# Shaping a nanobody against citrate lyase acyl carrier protein

The target is the citrate lyase acyl carrier protein from Spirochaetota, or possibly one domain of it. The site combines a helical face, a strand and neighboring loops, offering charged side chains, leucines and backbone groups.

Target sequence: MNIVHEASSGTNESGDARITVSPNPSGGLSLELRGPSVARYGDDIRAAALSTLGSLGVTDATVSITEKGALDATIRARLAAACGRAADVGVTPWEAFK

Starting nanobody, 126 residues: QVQLVESGGGLVQAGGSLRLSCAVSGRASAYAAMGWFRQAPGKEREFVAGIFSVGGKTYVADSAKGRFTISRDNAKNSVYLQMDSLKPEDTALYYCAAAKDYYGNGVPDPSSYDYWGQGTQVTVSS

Folding the sequences together gives this model.
Amino acid sequence: MNIVHEASSGTNESGDARITVSPNPSGGLSLELRGPSVARYGDDIRAAALSTLGSLGVTDATVSITEKGALDATIRARLAAACGRAADVGVTPWEAFK
Amino acid sequence: QVQLVESGGGLVQAGGSLRLSCAVSGRASAYAAMGWFRQAPGKEREFVAGIFSVGGKTYVADSAKGRFTISRDNAKNSVYLQMDSLKPEDTALYYCAAAKDYYGNGVPDPSSYDYWGQGTQVTVSS
Repeated sequence: MNIVHEASSGTNESGDARITVSPNPSGGLSLELRGPSVARYGDDIRAAALSTLGSLGVTDATVSITEKGALDATIRARLAAACGRAADVGVTPWEAFK
Repeated sequence: QVQLVESGGGLVQAGGSLRLSCAVSGRASAYAAMGWFRQAPGKEREFVAGIFSVGGKTYVADSAKGRFTISRDNAKNSVYLQMDSLKPEDTALYYCAAAKDYYGNGVPDPSSYDYWGQGTQVTVSS
């Protein structure tokens, strides 16, 4: 899956995450993570994000995650939706989550 | 707190082989890249090999191409460096490193890595 423009998913509400995905012309992954859960659960959130990107075949992207107590499942869902929009895929490819 | 612990170093004759291991005390899958660096006395730390979390792509420095292989075992939270056809110029302290982010051209750059092990000595005798 090729990221071709910036797109976002999610909200800043409690239990959610706002995720923005954009191209990385330098190549590779840059993952910026902010939120109240980061100090304690940042590695878990990063693992969920990297697992989702791997399942979607996204190797080159800039990803910004701003979460407010979001569960791993919410992070995965929002990231997949943002990636689908940023690659011009009209629907979330739920088979990659299974 | 993530900790990286290298092992597998030692003394070996030129032409020999060693396998270095890096045990990760957290989730190895939380890091976008893992890498091996080395530092010989009086020299700057140099990139040896790196592996990406997504896609499993590897990079090997020109000085080690065809001789060294990096691999990862997420179930064991470990990264390995298989070193074959060792030369005396491979003598160095070998460091494992982890990066939260990876950049295609940034994998060789030590400033891209957030966590470092204490190193394991590799000595290759002629």

Numbering is sequential along each chain rather than following an antibody scheme. All structures and outcomes are computed predictions, untested by experiment. Each step applies substitutions to the binder and compares the result with the reference, the best design so far.

## 1. A30Y and Y102L

Binder A30, in CDR1, touches target D43 and hydrogen-bonds through its backbone to R46. Binder Y102, in CDR3, lies against target G28 and L29 and bonds to the L29 and T59 backbones. How does the binder compare after A30Y and Y102L?

It is predicted to bind worse than the reference. The model cannot place it reliably, leaving the cause open.

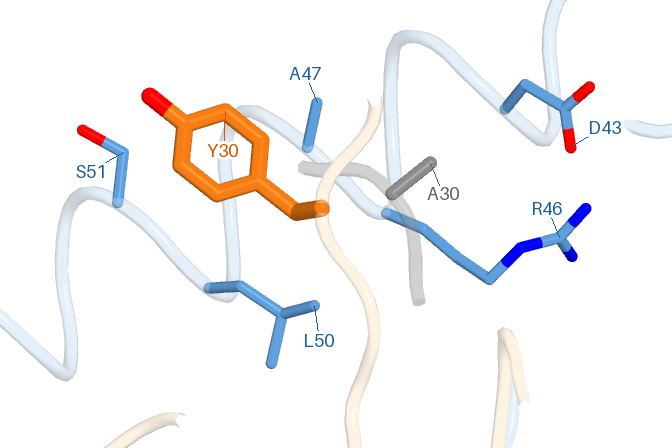
A30Y near target D43, R46 and L50, with the old side chain gray, the new one orange and target residues blue. In every panel, a dashed line is a polar contact in that particular model; the text counts only contacts that most of the models share.

## 2. S29G and G104R

Binder S29 (CDR1) grazes target A47 and L50, while binder G104 (CDR3) bonds backbone to backbone with target G27. What is the verdict on S29G with G104R?

Unfavorable: predicted binding is weaker, with no dependable pose. Arginine may crowd a close backbone approach, though either substitution could be responsible.

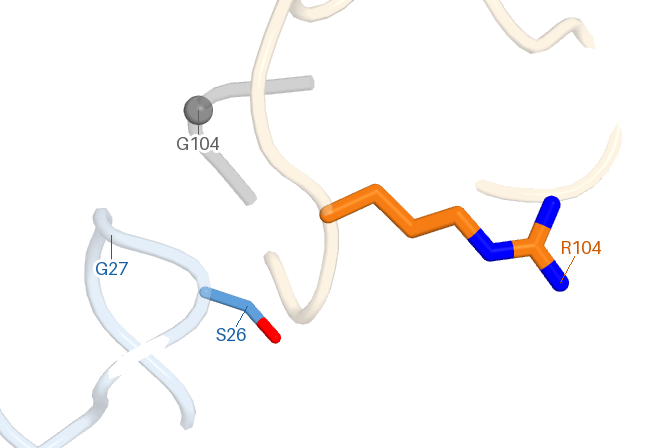
G104R beside target S26 and G27, with the variant laid onto the earlier pose.

## 3. A30G and V54I

Binder A30 meets target D43 and R46. Binder V54, in CDR2, nestles among target L29, L50, L53, G54 and T59. Do A30G and V54I weaken binding?

Yes, the prediction says so. The pose is too uncertain to explain why, and the starting design remains the reference.

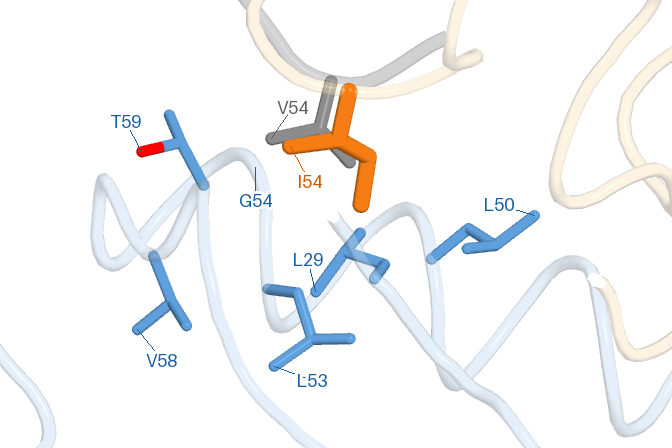
V54I among target L29, L50, L53 and T59.

## 4. Y102S

Binder Y102 rests its bulky aromatic residue against target G28 and L29. What happens to binding with Y102S?

It likely goes up greatly, and this becomes the reference. Serine only brushes target L29 and S30, but binder D101 and Y103 gain backbone-to-backbone hydrogen bonds with target L31 and L29, respectively. Removing the ring probably lets CDR3 settle along the strand.

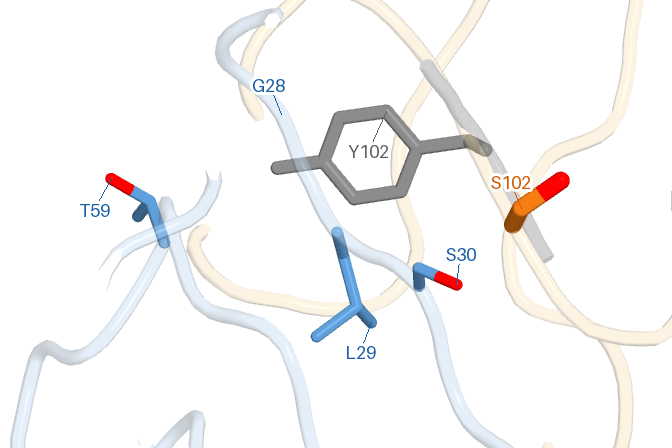
Y102S beside target G28, L29, S30 and T59.

## 5. Y31L and K100L

Binder Y31 (CDR1) skims target D43 and L50. Binder K100 (CDR3) leans on target R46 despite their shared positive charge. Which way do Y31L and K100L shift affinity?

Downward: predicted affinity drops sharply, and no trustworthy pose emerges. Removing a like charge does not guarantee a gain.

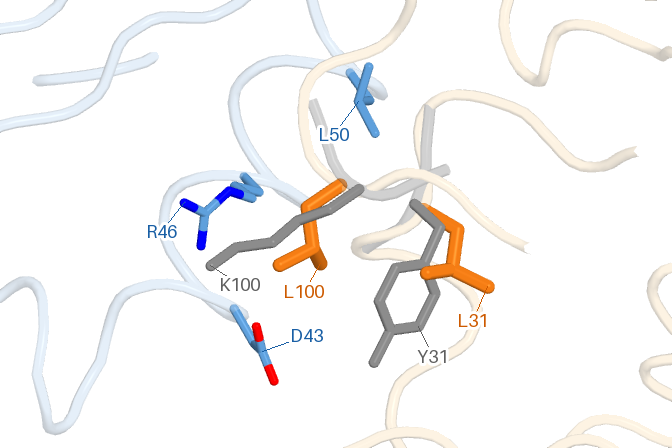
K100L and Y31L near target D43, R46 and L50.

## 6. Y31L and D101N

Binder Y31 lightly touches target D43 and L50. Binder D101 forms a salt bridge with target R46 and a backbone bond with target L31. Do Y31L and D101N sacrifice binding strength?

No, predicted strength improves, and both carry forward. The new leucine grazes target L50. N101 touches target S30 and hydrogen-bonds to R46 and the target L31 backbone, while binder F52 gains contact with target G28 and Y103 loses its backbone bond. An amide both donates and accepts hydrogen bonds, which may suit this spot, but neither substitution is isolated. Y31L's presence here casts suspicion on K100L in step 5.

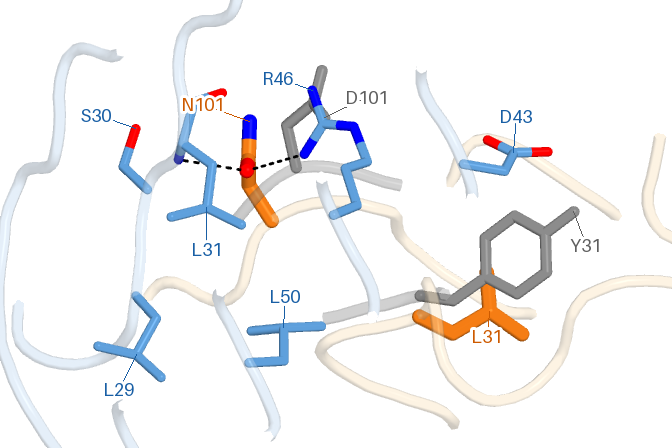
D101N and Y31L near target S30, L31, R46 and L50.

## 7. R27H and M34F

In CDR1, binder R27 touches target D43 and forms a salt bridge with D44, while M34 has no lasting target contact. How does the binder compare after R27H and M34F?

It is predicted to bind better and becomes the reference. H27 keeps only the D43 contact, and F34 stays off the interface. The contacts do not explain the gain, but the salt bridge appears dispensable.

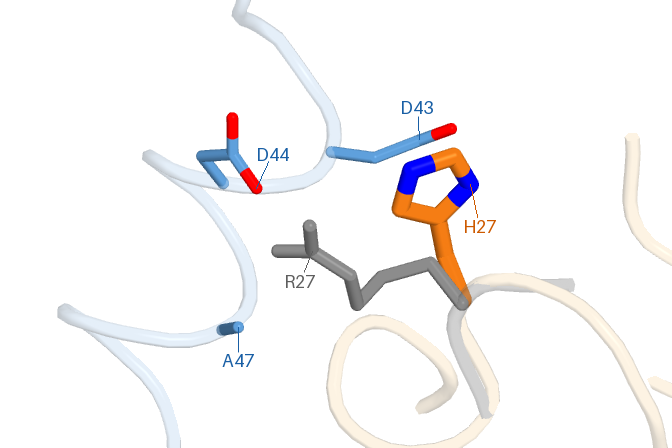
R27H near target D43, D44 and A47.

## 8. V54F and K100N

Binder V54 sits against target L29, L50 and T59. Binder K100 touches target R46 and bonds to it through the backbone. What is the verdict on V54F with K100N?

Strongly unfavorable: modelled binding is much weaker, with no reliable placement. Phenylalanine may overfill valine's space, or asparagine may lack lysine's reach.

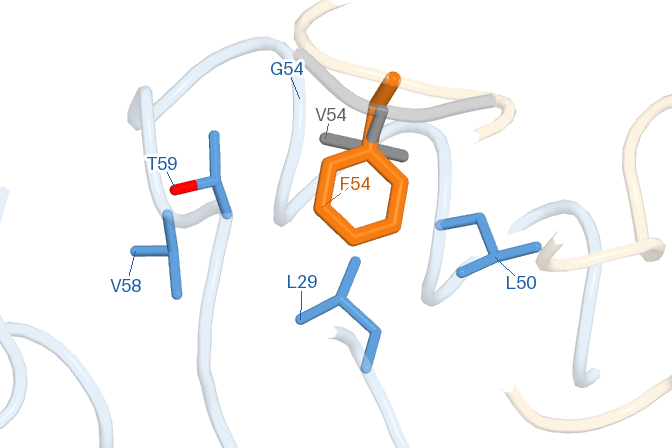
V54F near target L29, L50 and T59, with the variant laid onto the earlier pose.

## 9. A32L and G104S

Binder A32 (CDR1) contacts target L50, and binder G104 bonds to the backbones of target S26 and G27. Do A32L and G104S weaken binding?

Yes, severely, according to the prediction. L32 meets target L29 instead, and S104 loses steady contact. Binder K100 gains a salt bridge with target D43 but loses its R46 bond, and N101 loses its strand contacts. Added bulk at either position may displace CDR3.

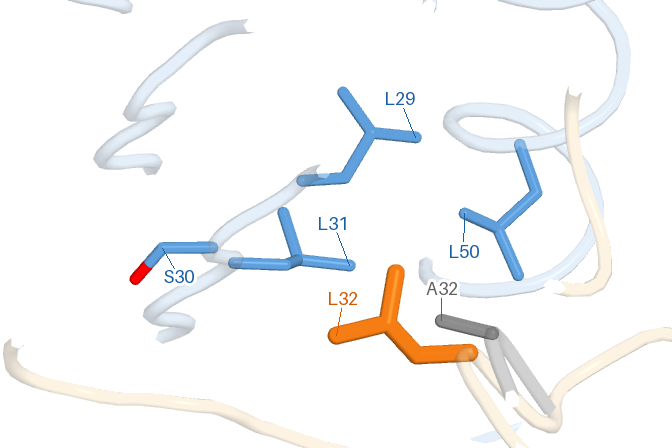
A32L near target L29, S30, L31 and L50.

## 10. L31T

Binder L31 makes only glancing contact with target L50. What happens to binding with L31T?

It likely goes down a long way. Threonine still grazes L50, yet binder K100 loses its bond to target R46, and N101 loses its hold on target S30 and L31. Leucine may support the loop arrangement in a way the shorter, polar threonine cannot.

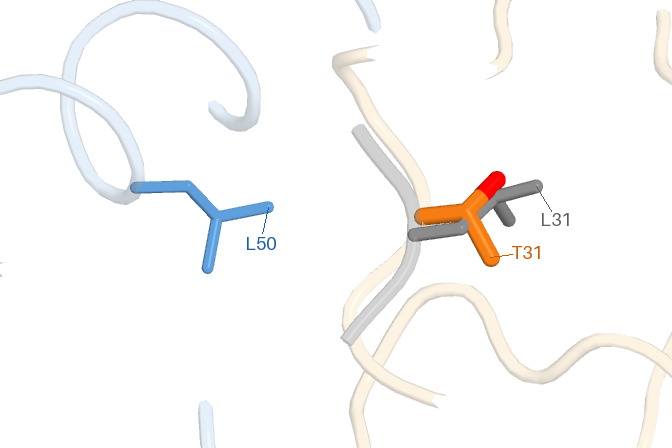
L31T beside target L50.

## 11. S102L and Y103N

In this reference, binder S102 bonds to the target L29 backbone through both its backbone and its hydroxyl. Binder Y103 touches and hydrogen-bonds to target S30. Which way do S102L and Y103N shift affinity?

Steeply downward, in the prediction. L102 merely brushes the strand, and N103 turns to target N24 and S26. New polar contacts with target D43 and D44 do not compensate, suggesting that the fit along the strand matters more.

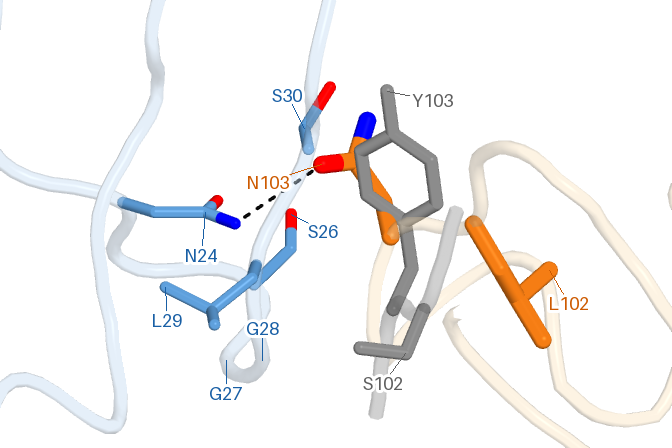
Y103N and S102L near target N24, S26, L29 and S30.

## 12. A32L and S102Y

Binder A32 rests against target L50, and binder S102 bonds to target L29. Do A32L and S102Y sacrifice binding strength?

Yes, predicted strength falls heavily. L32 again meets target L29, while Y102 makes a backbone bond with target S30 and binder Y103 reaches target E32. The larger residues seem to push CDR3 along the strand, out of register.

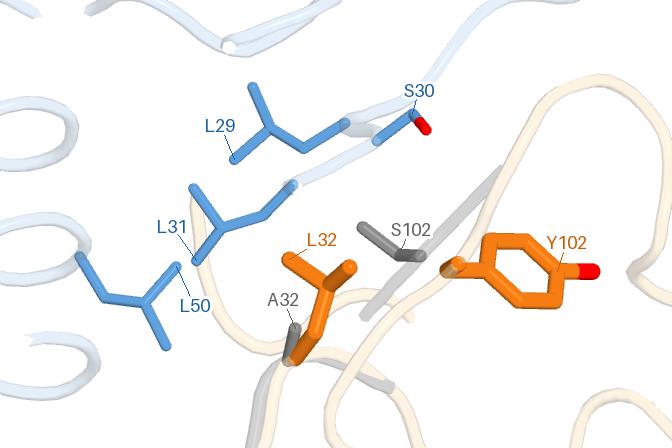
S102Y and A32L near target L29, S30 and L50, with the old binder laid onto the new pose.

## 13. S102N

The hydroxyl of binder S102 bonds to the target L29 backbone. How does the binder compare after S102N?

It is predicted to bind far worse. Asparagine keeps the backbone-to-backbone bond but loses the side-chain one, and binder A32 leaves target L50. Polarity alone seems insufficient; serine's size and geometry probably matter.

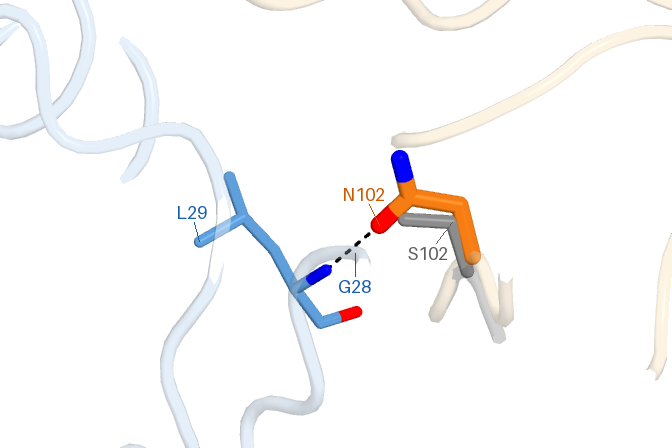
S102N beside target G28 and L29.

## 14. F52N and V54L

In CDR2, binder F52 covers target G28, and V54 meets target L29, L50 and T59. What is the verdict on F52N with V54L?

Very unfavorable: computed binding is far weaker. N52 loses steady contact, L54 touches target L50 and L53, and binder K100 loses its R46 bond. Losing the flat ring or valine's compact shape may unseat the binder.

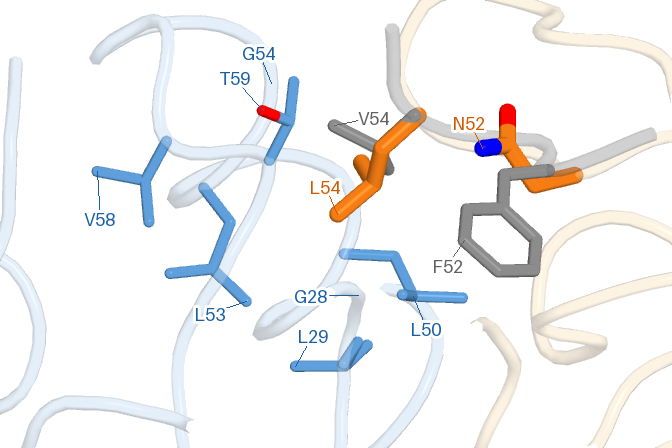
V54L and F52N near target G28, L29, L50 and L53.

## 15. V54I and S102Y

Binder V54 and S102 both engage target L29, through nonpolar contact and hydrogen bonds respectively. Do V54I and S102Y weaken binding?

Yes, predicted binding is far weaker. I54 touches target L50, L53, G54 and T59 but leaves L29. Y102 lies against target G28 and L29, keeping only the backbone bond. Given step 4, tyrosine is a likely contributor.

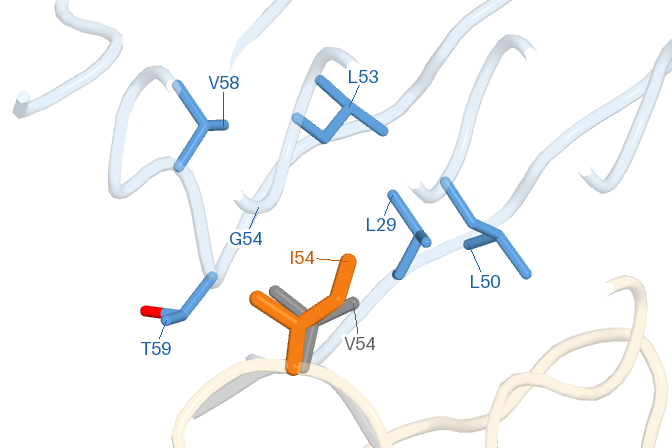
V54I among target L29, L50, G54 and T59.

## 16. V54T and N105S

Binder V54 contacts target L29, L50 and T59, and binder N105 (CDR3) rests against target S26. What happens to binding with V54T and N105S?

It likely goes down sharply. T54 retains only target L29, and S105 just grazes S26. Threonine matches valine's shape, but its hydroxyl may suit the leucine patch poorly; the shorter serine could also contribute.

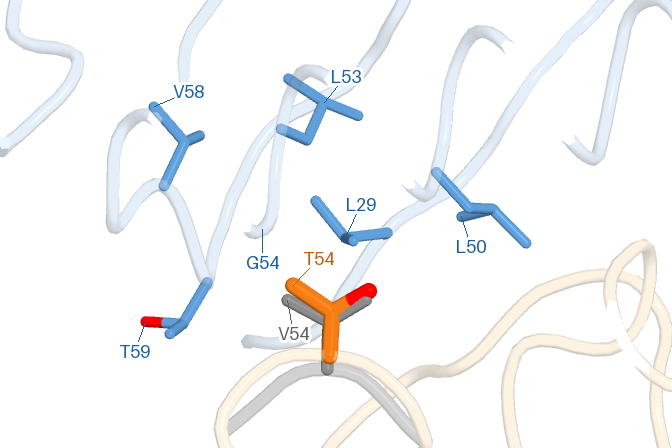
V54T near target L29, L50 and T59.

## What this target wants

The best design comes from step 7. It carries R27H, Y31L, M34F, D101N and Y102S, has a confidently modelled interface, and is predicted to bind far better than the start.

Final sequence: QVQLVESGGGLVQAGGSLRLSCAVSGHASALAAFGWFRQAPGKEREFVAGIFSVGGKTYVADSAKGRFTISRDNAKNSVYLQMDSLKPEDTALYYCAAAKNSYGNGVPDPSSYDYWGQGTQVTVSS

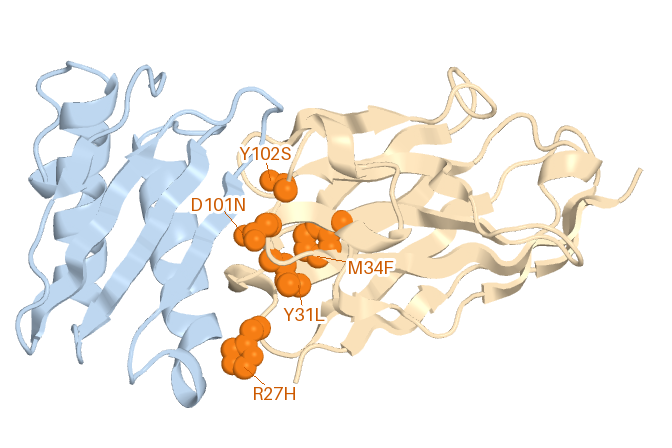
The final complex, with the target pale blue, the binder pale orange and side chains differing from the start as orange spheres.

The predictions favor a CDR3 fitted closely to the target's strand and adjoining loop. Binder K100 and N101 engage target R46, with N101 also bonding to the strand. Binder S102 supplies a small hydroxyl to the target L29 backbone, Y103 meets target S30, G104 lies close to target S26 and G27, and N105 touches S26.

Elsewhere, they favor compact nonpolar side chains at binder A32 and V54 against target L50, an aromatic F52 over target G28, and leucine at binder position 31. Binder H27 and A30 border target D43.

The clearest things to avoid are tyrosine or asparagine at binder position 102 and threonine at 31. Paired substitutions also caution against enlarging binder residues 32 and 104 or replacing V54 and K100. Salt bridges appear to be poor compensation for disturbing the fit along the strand.